Side-chain choices for a nanobody against a bacterial nucleotidyltransferase

The target was a bacterial nucleotidyltransferase, or possibly one domain of it. The site lay mainly on two helical stretches, one near each end of the chain.

Target sequence: MSTEVRWHYRFRNFSRAYTLLREALEREVAELNELEREGVIQRFEYTFELAWLTLKDRLEYDGVVLATVTPRNVIREAFAAKLITDGAAWTDMLTDRNLMSHTYDFARFETVIENIRNRYLALLDDLYQRFGLEALE

Starting nanobody: QVQLQESGGGLVEAGGSLRLSCLGSGLLSGLLLLGWFRQAPGKEREFVASIGKFSGRTNYADSVKGRFTISRDNAKNTVYLQMSSLKPEDTAVYYCAGLDPYVNAVWGQGTQVTVSS

The predicted pose of the binder on its target:
């Protein structure tokens, strides 16, 4: 009988989404057409969703009782638990993800894609490497 | 399927240097995280260094920081561990390992490093 720990399963899904997002961003933002930019945003939203859910599942696995299960509260608790180190950057990432869900302003999409490449990918890299190292140990 | 094979181990005097190589027999580029681990006789395997495919970010165990450098050469399908200022405590079998997008681990067979005083 094999029972996979819930956060391991979530992290595997995150790893796959993270890989696809990183591959989509191998080209420069200026070289992406409008459909490709929308695709990057969708991959980012999906990858971010799996990131905070991985953190949620890990916190619960570690015995943390979450009074409220929202991305903002999970990020706060993950920072307090030292699962992530740059809480302000994670909060900014959440804000930009929420903004994408409520706007059709393509100029803002370009700015968000630049932030994903230059700032938010590093946060996702850190999450991957932290939990990936645990999978190797 | 990727297979990993280490080389470059051997006997070296304390203070000396060695470079370990880890050759992939498949697409090393399919491994998102690559690293080196080591195991001394009678001890548990311990983390030494890692490098991420996309970020290029390296991470090191405290015991080797400043002395060891991990690097990756995708054209040669190889990851390296440059070791300097070697100490007898570094004596171990060194293993190359990697993690694919599905969080599957791949391990090499190991190479012996012996540091004499």
């Amino acid at each position: 009988m094999s029972t996979e720990v819930r956060w391991h399963y979530r992290f595997r899904n995150f790893s796959r989404a993270y890989t696809l997002l990183r591959e989509a961003l191998e080209r420069e933002v200026a070289e992406l057409n409008e459909l490709e930019r929308e695709g990057v945003i969708q991959r980012f939203e999906y990858t971010f969703e799996l990131a905070w859910l991985t953190l949620k599942d890990r916190l619960e696995y570690d015995g943390v009782v979450l009074a409220t299960v929202t991305p903002r509260n999970v990020i706060r608790e993950a920072f307090a638990a030292k699962l992530i180190t740059d809480g302000a950057a994670w909060t900014d990432m959440l804000t930009d993800r929420n903004l994408m869900s409520h706007t059709y302003d393509f100029a803002r999409f370009e700015t968000v894609i630049e932030n994903i490449r230059n700032r938010y990918l590093a946060l996702l890299d850190d999450l991957y490497q932290r939990f990936g190292l645990e999978a190797l140990e | 399927q990727v297979q990993l094979q280490e080389s470059g181990g051997g006997l070296v005097e304390a203070g000396g240097s060695l470079r370990l190589s880890c050759l992939g027999s498949g697409l090393l580029s399919g491994l998102l995280l690559l690293g080196w681990f080591r195991q001394a006789p009678g001890k548990e395997r311990e983390f030494v260094a890692s490098i991420g495919k996309f970020s290029g970010r390296t991470n090191y165990a405290d015991s080797v920081k400043g002395r060891f450098t991990i690097s990756r050469d995708n054209a040669k399908n190889t990851v390296y561990l440059q070791m300097s200022s070697l100490k007898p405590e570094d004596t171990a079998v060194y293993y190359c390992a990697g993690l694919d997008p599905y969080v599957n681990a791949v391990w090499g067979q190991g190479t012996q490093v012996t540091v004499s005083s």

Numbering is sequential along each chain rather than by an antibody scheme. All structures and outcomes here were computed, not measured at the bench. Each trial was built on and compared with the best design so far, called the reference. Substitutions are always in the binder and came in pairs, so neither partner can take sole credit or blame.

Trial 1 was L32P/L33N in CDR1. L32 had rested on target T19 and Y128, and L33 on target G132, L133 and L136. Introducing the pair was predicted to impair binding severely, and no reliable bound structure emerged. Proline may have distorted the loop, while asparagine put a polar group against a greasy patch.

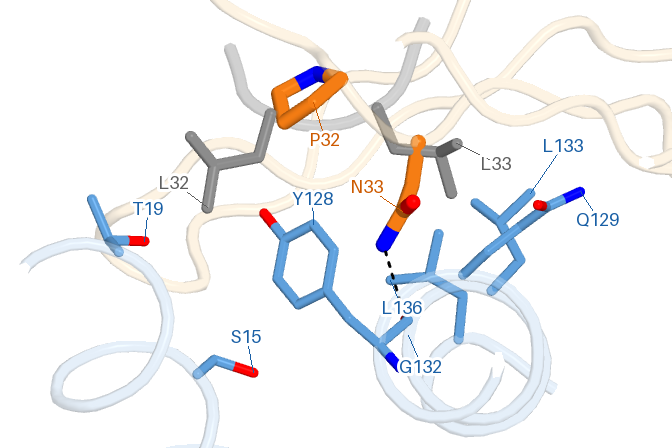
L32P/L33N near target T19, Y128, G132, L133 and L136, with old side chains gray, new ones orange and target residues blue. Here and below, any dashes link polar atoms that lie close in one sampled model; a bond that most other predictions lack is treated as absent in the text.

Trial 2 made S50Y/R57K in CDR2. S50 had grazed target L133, and R57 had formed a salt bridge with target D126. With these substitutions, affinity was expected to fall. K57 kept the bridge and Y50 lay against target Q129 and L133, but binder L33 lost L133. The tyrosine may have crowded out a useful contact.

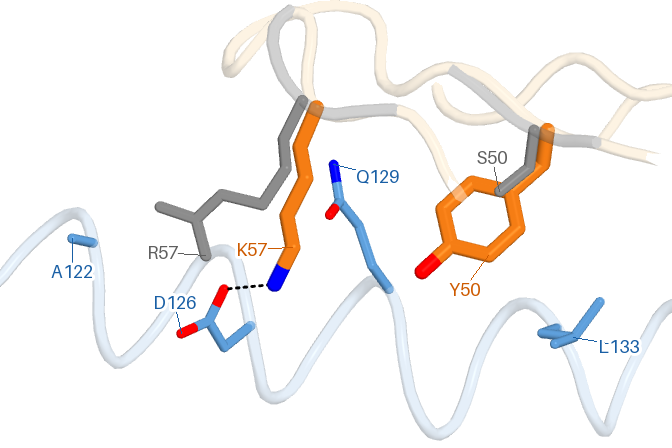
S50Y/R57K near target D126, Q129 and L133.

Trial 3 tried L33S/Y102Q. L33 had covered target G132, L133 and L136, while Y102 in CDR3 had leaned on target R16 and hydrogen-bonded through the backbone to target R12. The pair likely disfavored complex formation strongly, as the model could not place the binder with confidence. Serine was probably too small and polar to replace leucine.

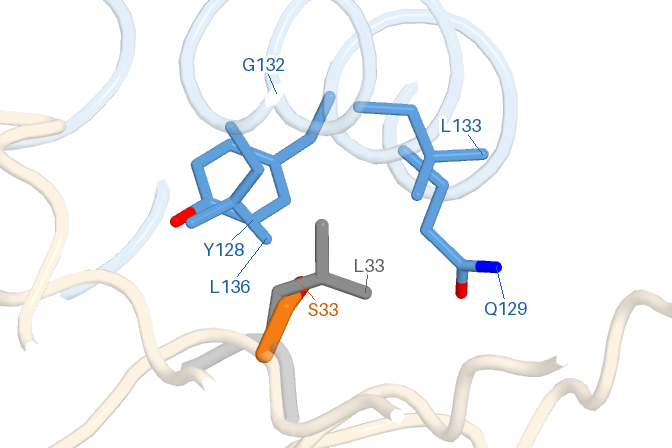
L33S overlaid on the earlier design's pose, near target G132, L133 and L136.

Trial 4 brought L99M/A105V to CDR3. L99 had sat against target G132, A135 and L136, and A105 had brushed L136. The computed call was far worse. V105 made fuller contact with L136, but M99 touched target Y128 and G132, leaving A135 and L136. Branched leucine may have filled that spot better than flexible methionine.

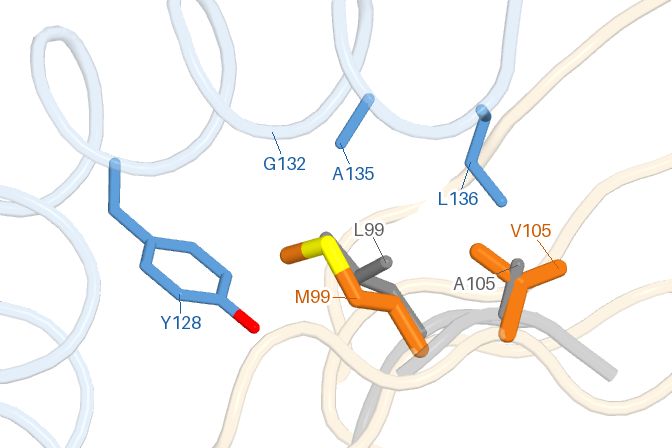
L99M/A105V near target Y128, G132, A135 and L136.

Trial 5 was G98W/V103M. G98 had only skimmed target L136, while V103 had nestled against target F11 and R12. In this binder, the pair was predicted to weaken binding greatly and gave no dependable pose. Tryptophan may not have fitted where glycine had been, or could have bent CDR3 out of shape.

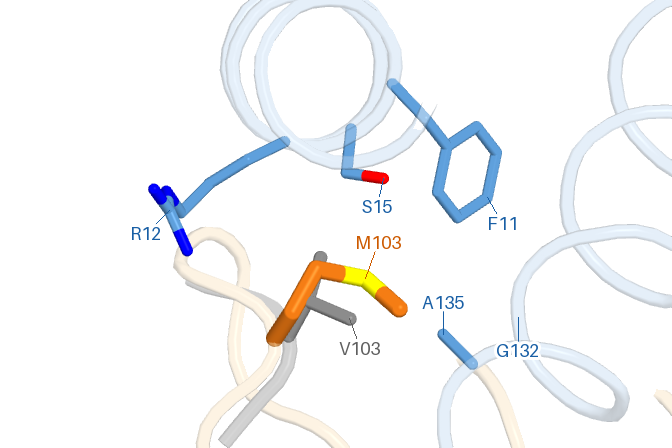
V103M near target F11, R12 and A135.

Trial 6 combined F54V/G98Y. F54 had spanned target Y18, T19 and R22, and G98 had lain at the edge of target L136. Modelled affinity dropped sharply, again without a trustworthy complex. Valine presumably could not cover the ring's footprint, and position 98 had once more received a bulky aromatic.

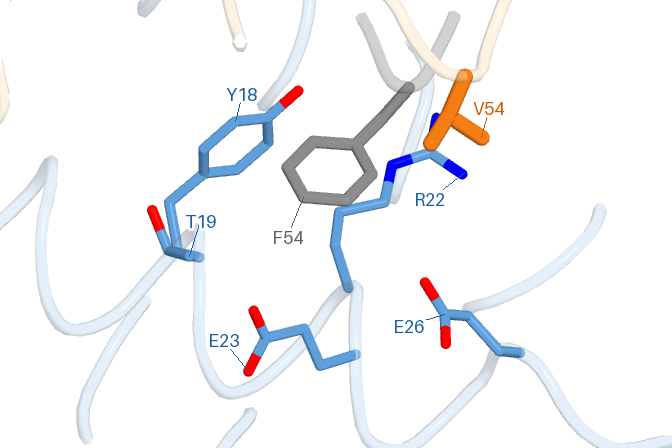
F54V overlaid on the earlier design's pose, near target Y18, T19 and R22.

Trial 7 tested S55N/Y102R. S55 had touched target D125 and hydrogen-bonded to target Q129, and Y102 had engaged target R12 and R16. The pair likely worked heavily against complex formation, and the binder's position was left uncertain. Placing arginine beside two target arginines plausibly caused repulsion.

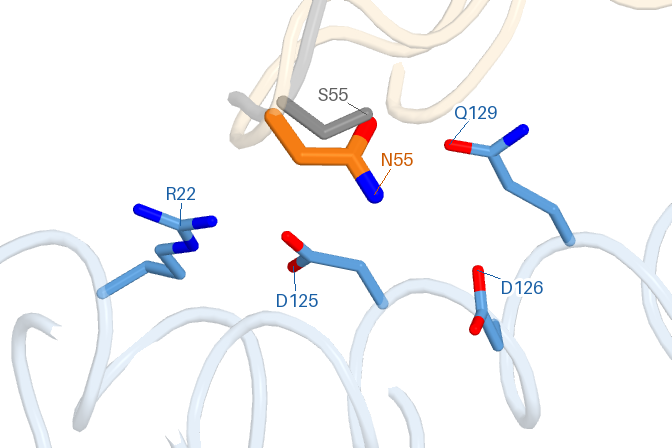
S55N overlaid on the earlier design's pose, near target D125, D126 and Q129.

Trial 8 made G30S/P101K. G30 had held no lasting contact with the target, while P101 had a backbone hydrogen bond to target S15 and lay against target T19. The predicted verdict was better, and this became the reference. K101 kept the same contacts and S30 gained none, so the contacts did not explain the improvement.

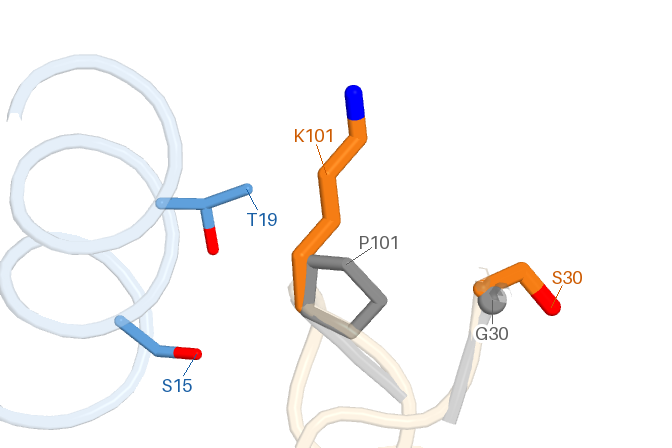
G30S/P101K with target S15 and T19.

Trial 9 tried L33F/S55D. In the new reference, L33 had touched target Q129, G132 and L133, and S55 still met target D125 and Q129. Introducing these was predicted to damage binding badly. F33 covered G132, L133 and target L136, but D55 put a negative charge next to D125, a likely source of repulsion. Binder L32 gained a backbone hydrogen bond to target Y128, while K101 lost target S15 and T19.

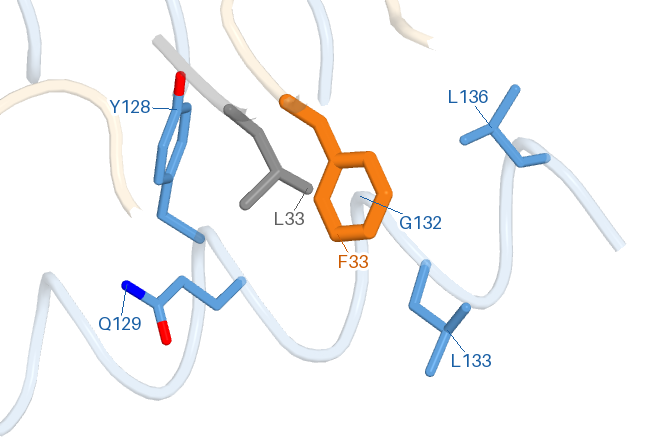
L33F near target Q129, G132, L133 and L136.

Trial 10 was L33K/D100A. L33 had lain across target Q129, G132 and L133, and D100 had lightly touched target S15 and Y128. Affinity was expected to fall steeply, and no convincing pose was found. Lysine probably brought charge onto a surface suited to hydrocarbon, and D100 may have helped shape its loop.

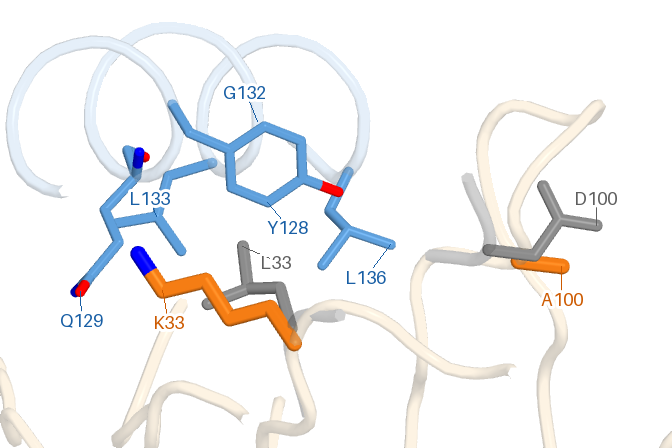
L33K/D100A overlaid on the earlier design's pose, near target Y128, Q129, G132 and L133.

Trial 11 made R57S/V103G. R57 had paired with target D126, and V103 had rested on target F11 and R12. These likely made the complex much less favorable. The salt bridge vanished, S57 only grazed target Q129, and G103 hardly reached R12. Binder L99 also lost target A135, and K101 its bond to target S15, suggesting that CDR3 had loosened.

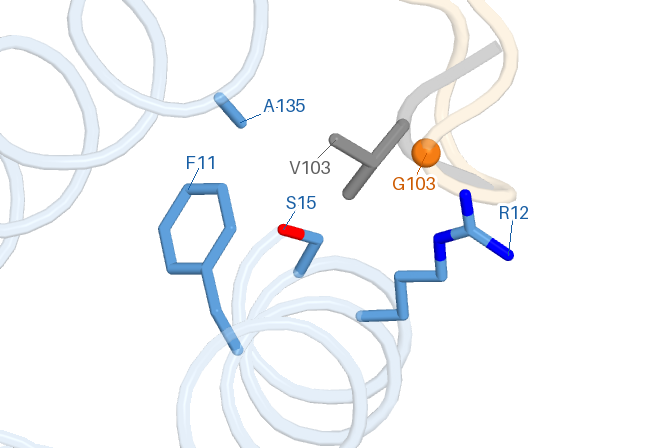
V103G near target F11, R12, S15 and A135.

Trial 12 tested L33I/Y102D. L33 had contacted target Q129, G132 and L133, while Y102 in this reference had simply leaned on target R16. The computed call was better, and both substitutions were carried forward. I33 met target Y128, Q129 and G132, and D102 formed a salt bridge with R16 and a backbone hydrogen bond to target R12. An acid plausibly suited this basic patch as glutamine and arginine had not, while isoleucine kept position 33 aliphatic.

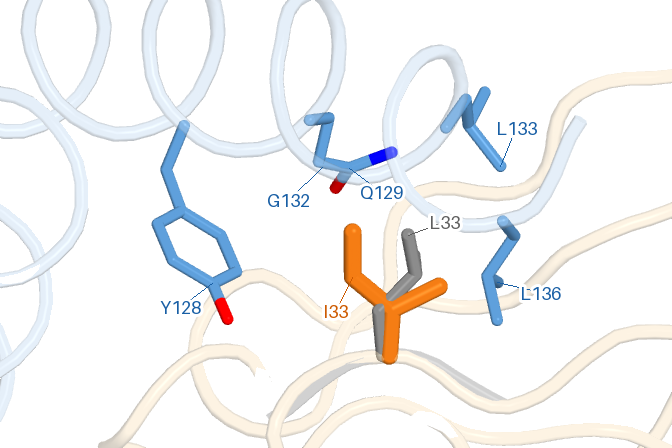
L33I near target Y128, Q129 and G132.

Trial 13 brought L32N/G52L. L32 had rested on target Y18 and Y128, and G52 had skimmed target Q129. Added to this binder, the pair was predicted to improve binding and became the reference. N32 stayed against Y128 and hydrogen-bonded to it and to target T19. L52 and binder N59 settled onto Q129, although S55 left target D125. The amide probably satisfied two target hydroxyls while leucine filled empty space.

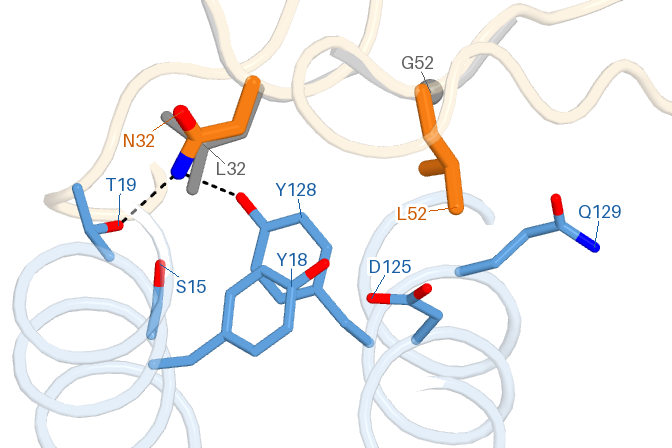
L32N/G52L near target Y18, T19, Y128 and Q129.

Trial 14 was F54Y/D100I. F54 had by then stretched across target Y18, T19, R22, E23 and E26, while D100 had brushed target S15 and Y128. Expected affinity fell a long way. Y54 kept only Y18 and R22, and I100 just grazed Y128. Binder I33 picked up target Q129 as L52 and N59 lost it, L52 moved to Y128, and K101 lost its bond to S15. Either the added hydroxyl or the missing aspartate may have shifted the loops.

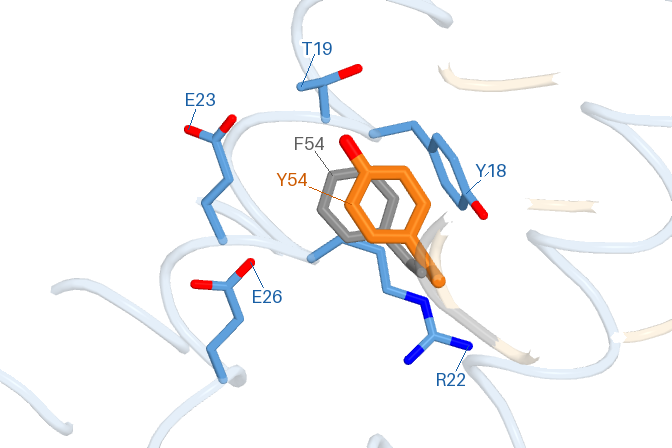
F54Y near target Y18, T19, R22, E23 and E26.

Trial 15 made L52R/V103A. L52 had lain on target Q129, and V103 on target F11 and R12. The pair likely disfavored the complex by a wide margin. Yet R52 kept Q129 and bridged to target D126, and A103 kept its neighbors while adding a backbone hydrogen bond to R12. Binder I33 and S50 gained Q129, N59 lost it, and L99 reached F11. These contacts did not account for the drop, though alanine may have underfilled its site.

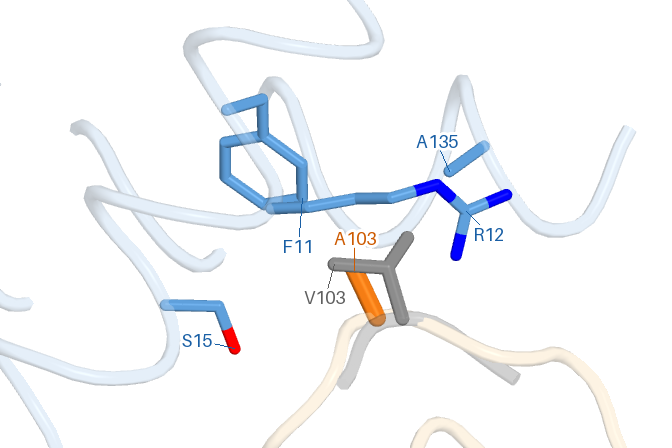
V103A near target F11 and R12.

Trial 16 tried N32T/V103Y. N32 had hydrogen-bonded to target T19 and Y128, and V103 had sat against target F11 and R12. The predicted verdict was worse. T32 held Y128 but lost T19. Y103 extended its reach to target H8 and A135, while binder F37 lost target E137 and L99 lost target L136. The larger ring may have pushed its neighbors off the helix end.

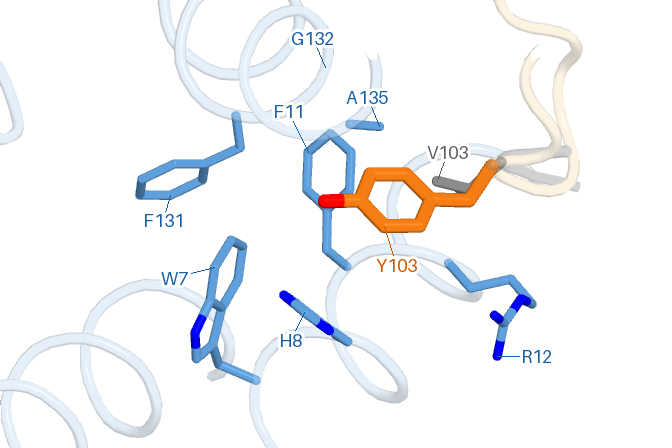
V103Y near target H8, F11, R12 and A135.

Trial 17 tested N32L/G98I. N32 had bonded to target T19 and Y128, and G98 had barely met target L136. Introducing the pair was predicted to impair binding. L32 touched target Y18, T19 and Y128 without those hydrogen bonds, and I98 still only grazed L136. Binder L52 gained Y128, but F54 lost Y18. The trade of polar bonds for plain packing was probably a poor one here.

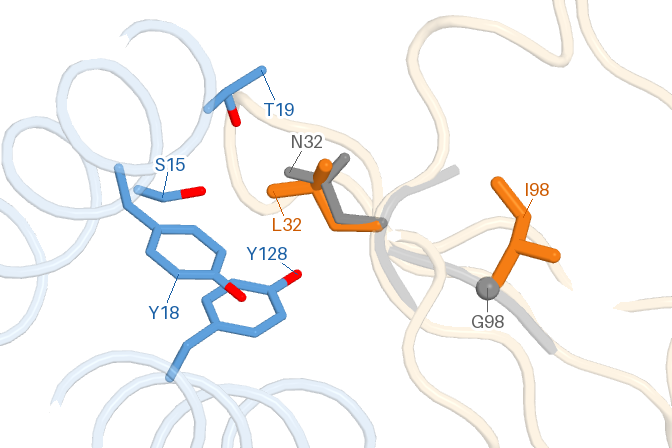
N32L/G98I with target Y18, T19 and Y128.

The best design came from trial 13 and carried G30S/L32N/L33I/G52L/P101K/Y102D. It was predicted to bind far better than the starting nanobody, with a confidently modelled interface.

Final nanobody: QVQLQESGGGLVEAGGSLRLSCLGSGLLSSLNILGWFRQAPGKEREFVASILKFSGRTNYADSVKGRFTISRDNAKNTVYLQMSSLKPEDTAVYYCAGLDKDVNAVWGQGTQVTVSS

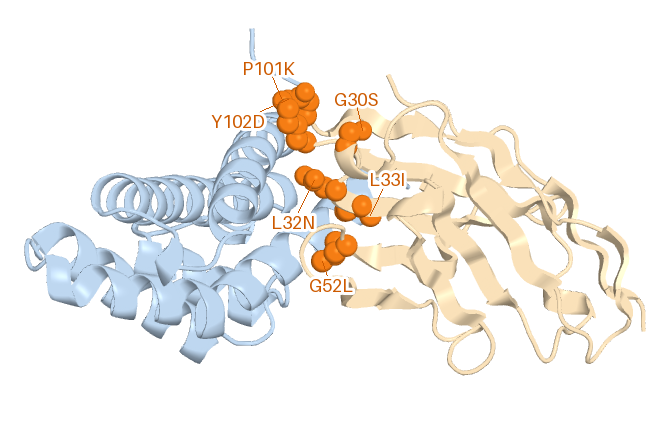
The final complex, with the target pale blue, the binder pale orange and side chains that differ from the start as orange spheres.

The predictions favored nonpolar cover over the target's C-terminal stretch: I33 on Y128 and G132, L52 on Q129, L99 on G132 and L136, and framework F37, F47 and W107 around L133 and L136. On the target's other helix, they favored phenylalanine at binder position 54 over Y18 through E26, and valine at 103 against F11 and R12. The preferred polar contacts were binder N32 bonding to target T19 and Y128, R57 pairing with target D126, D102 with target R16, and the backbone bond from 101 to target S15.

With the caveat that every substitution had a partner, the predictions argued against polar, charged or aromatic residues at binder position 33, bulk at 98, resizing 103, replacing F54 or D100, an acid at 55 and a base at 102. Extra contacts alone did not ensure better predicted binding, and several variants that added them gave up existing ones nearby.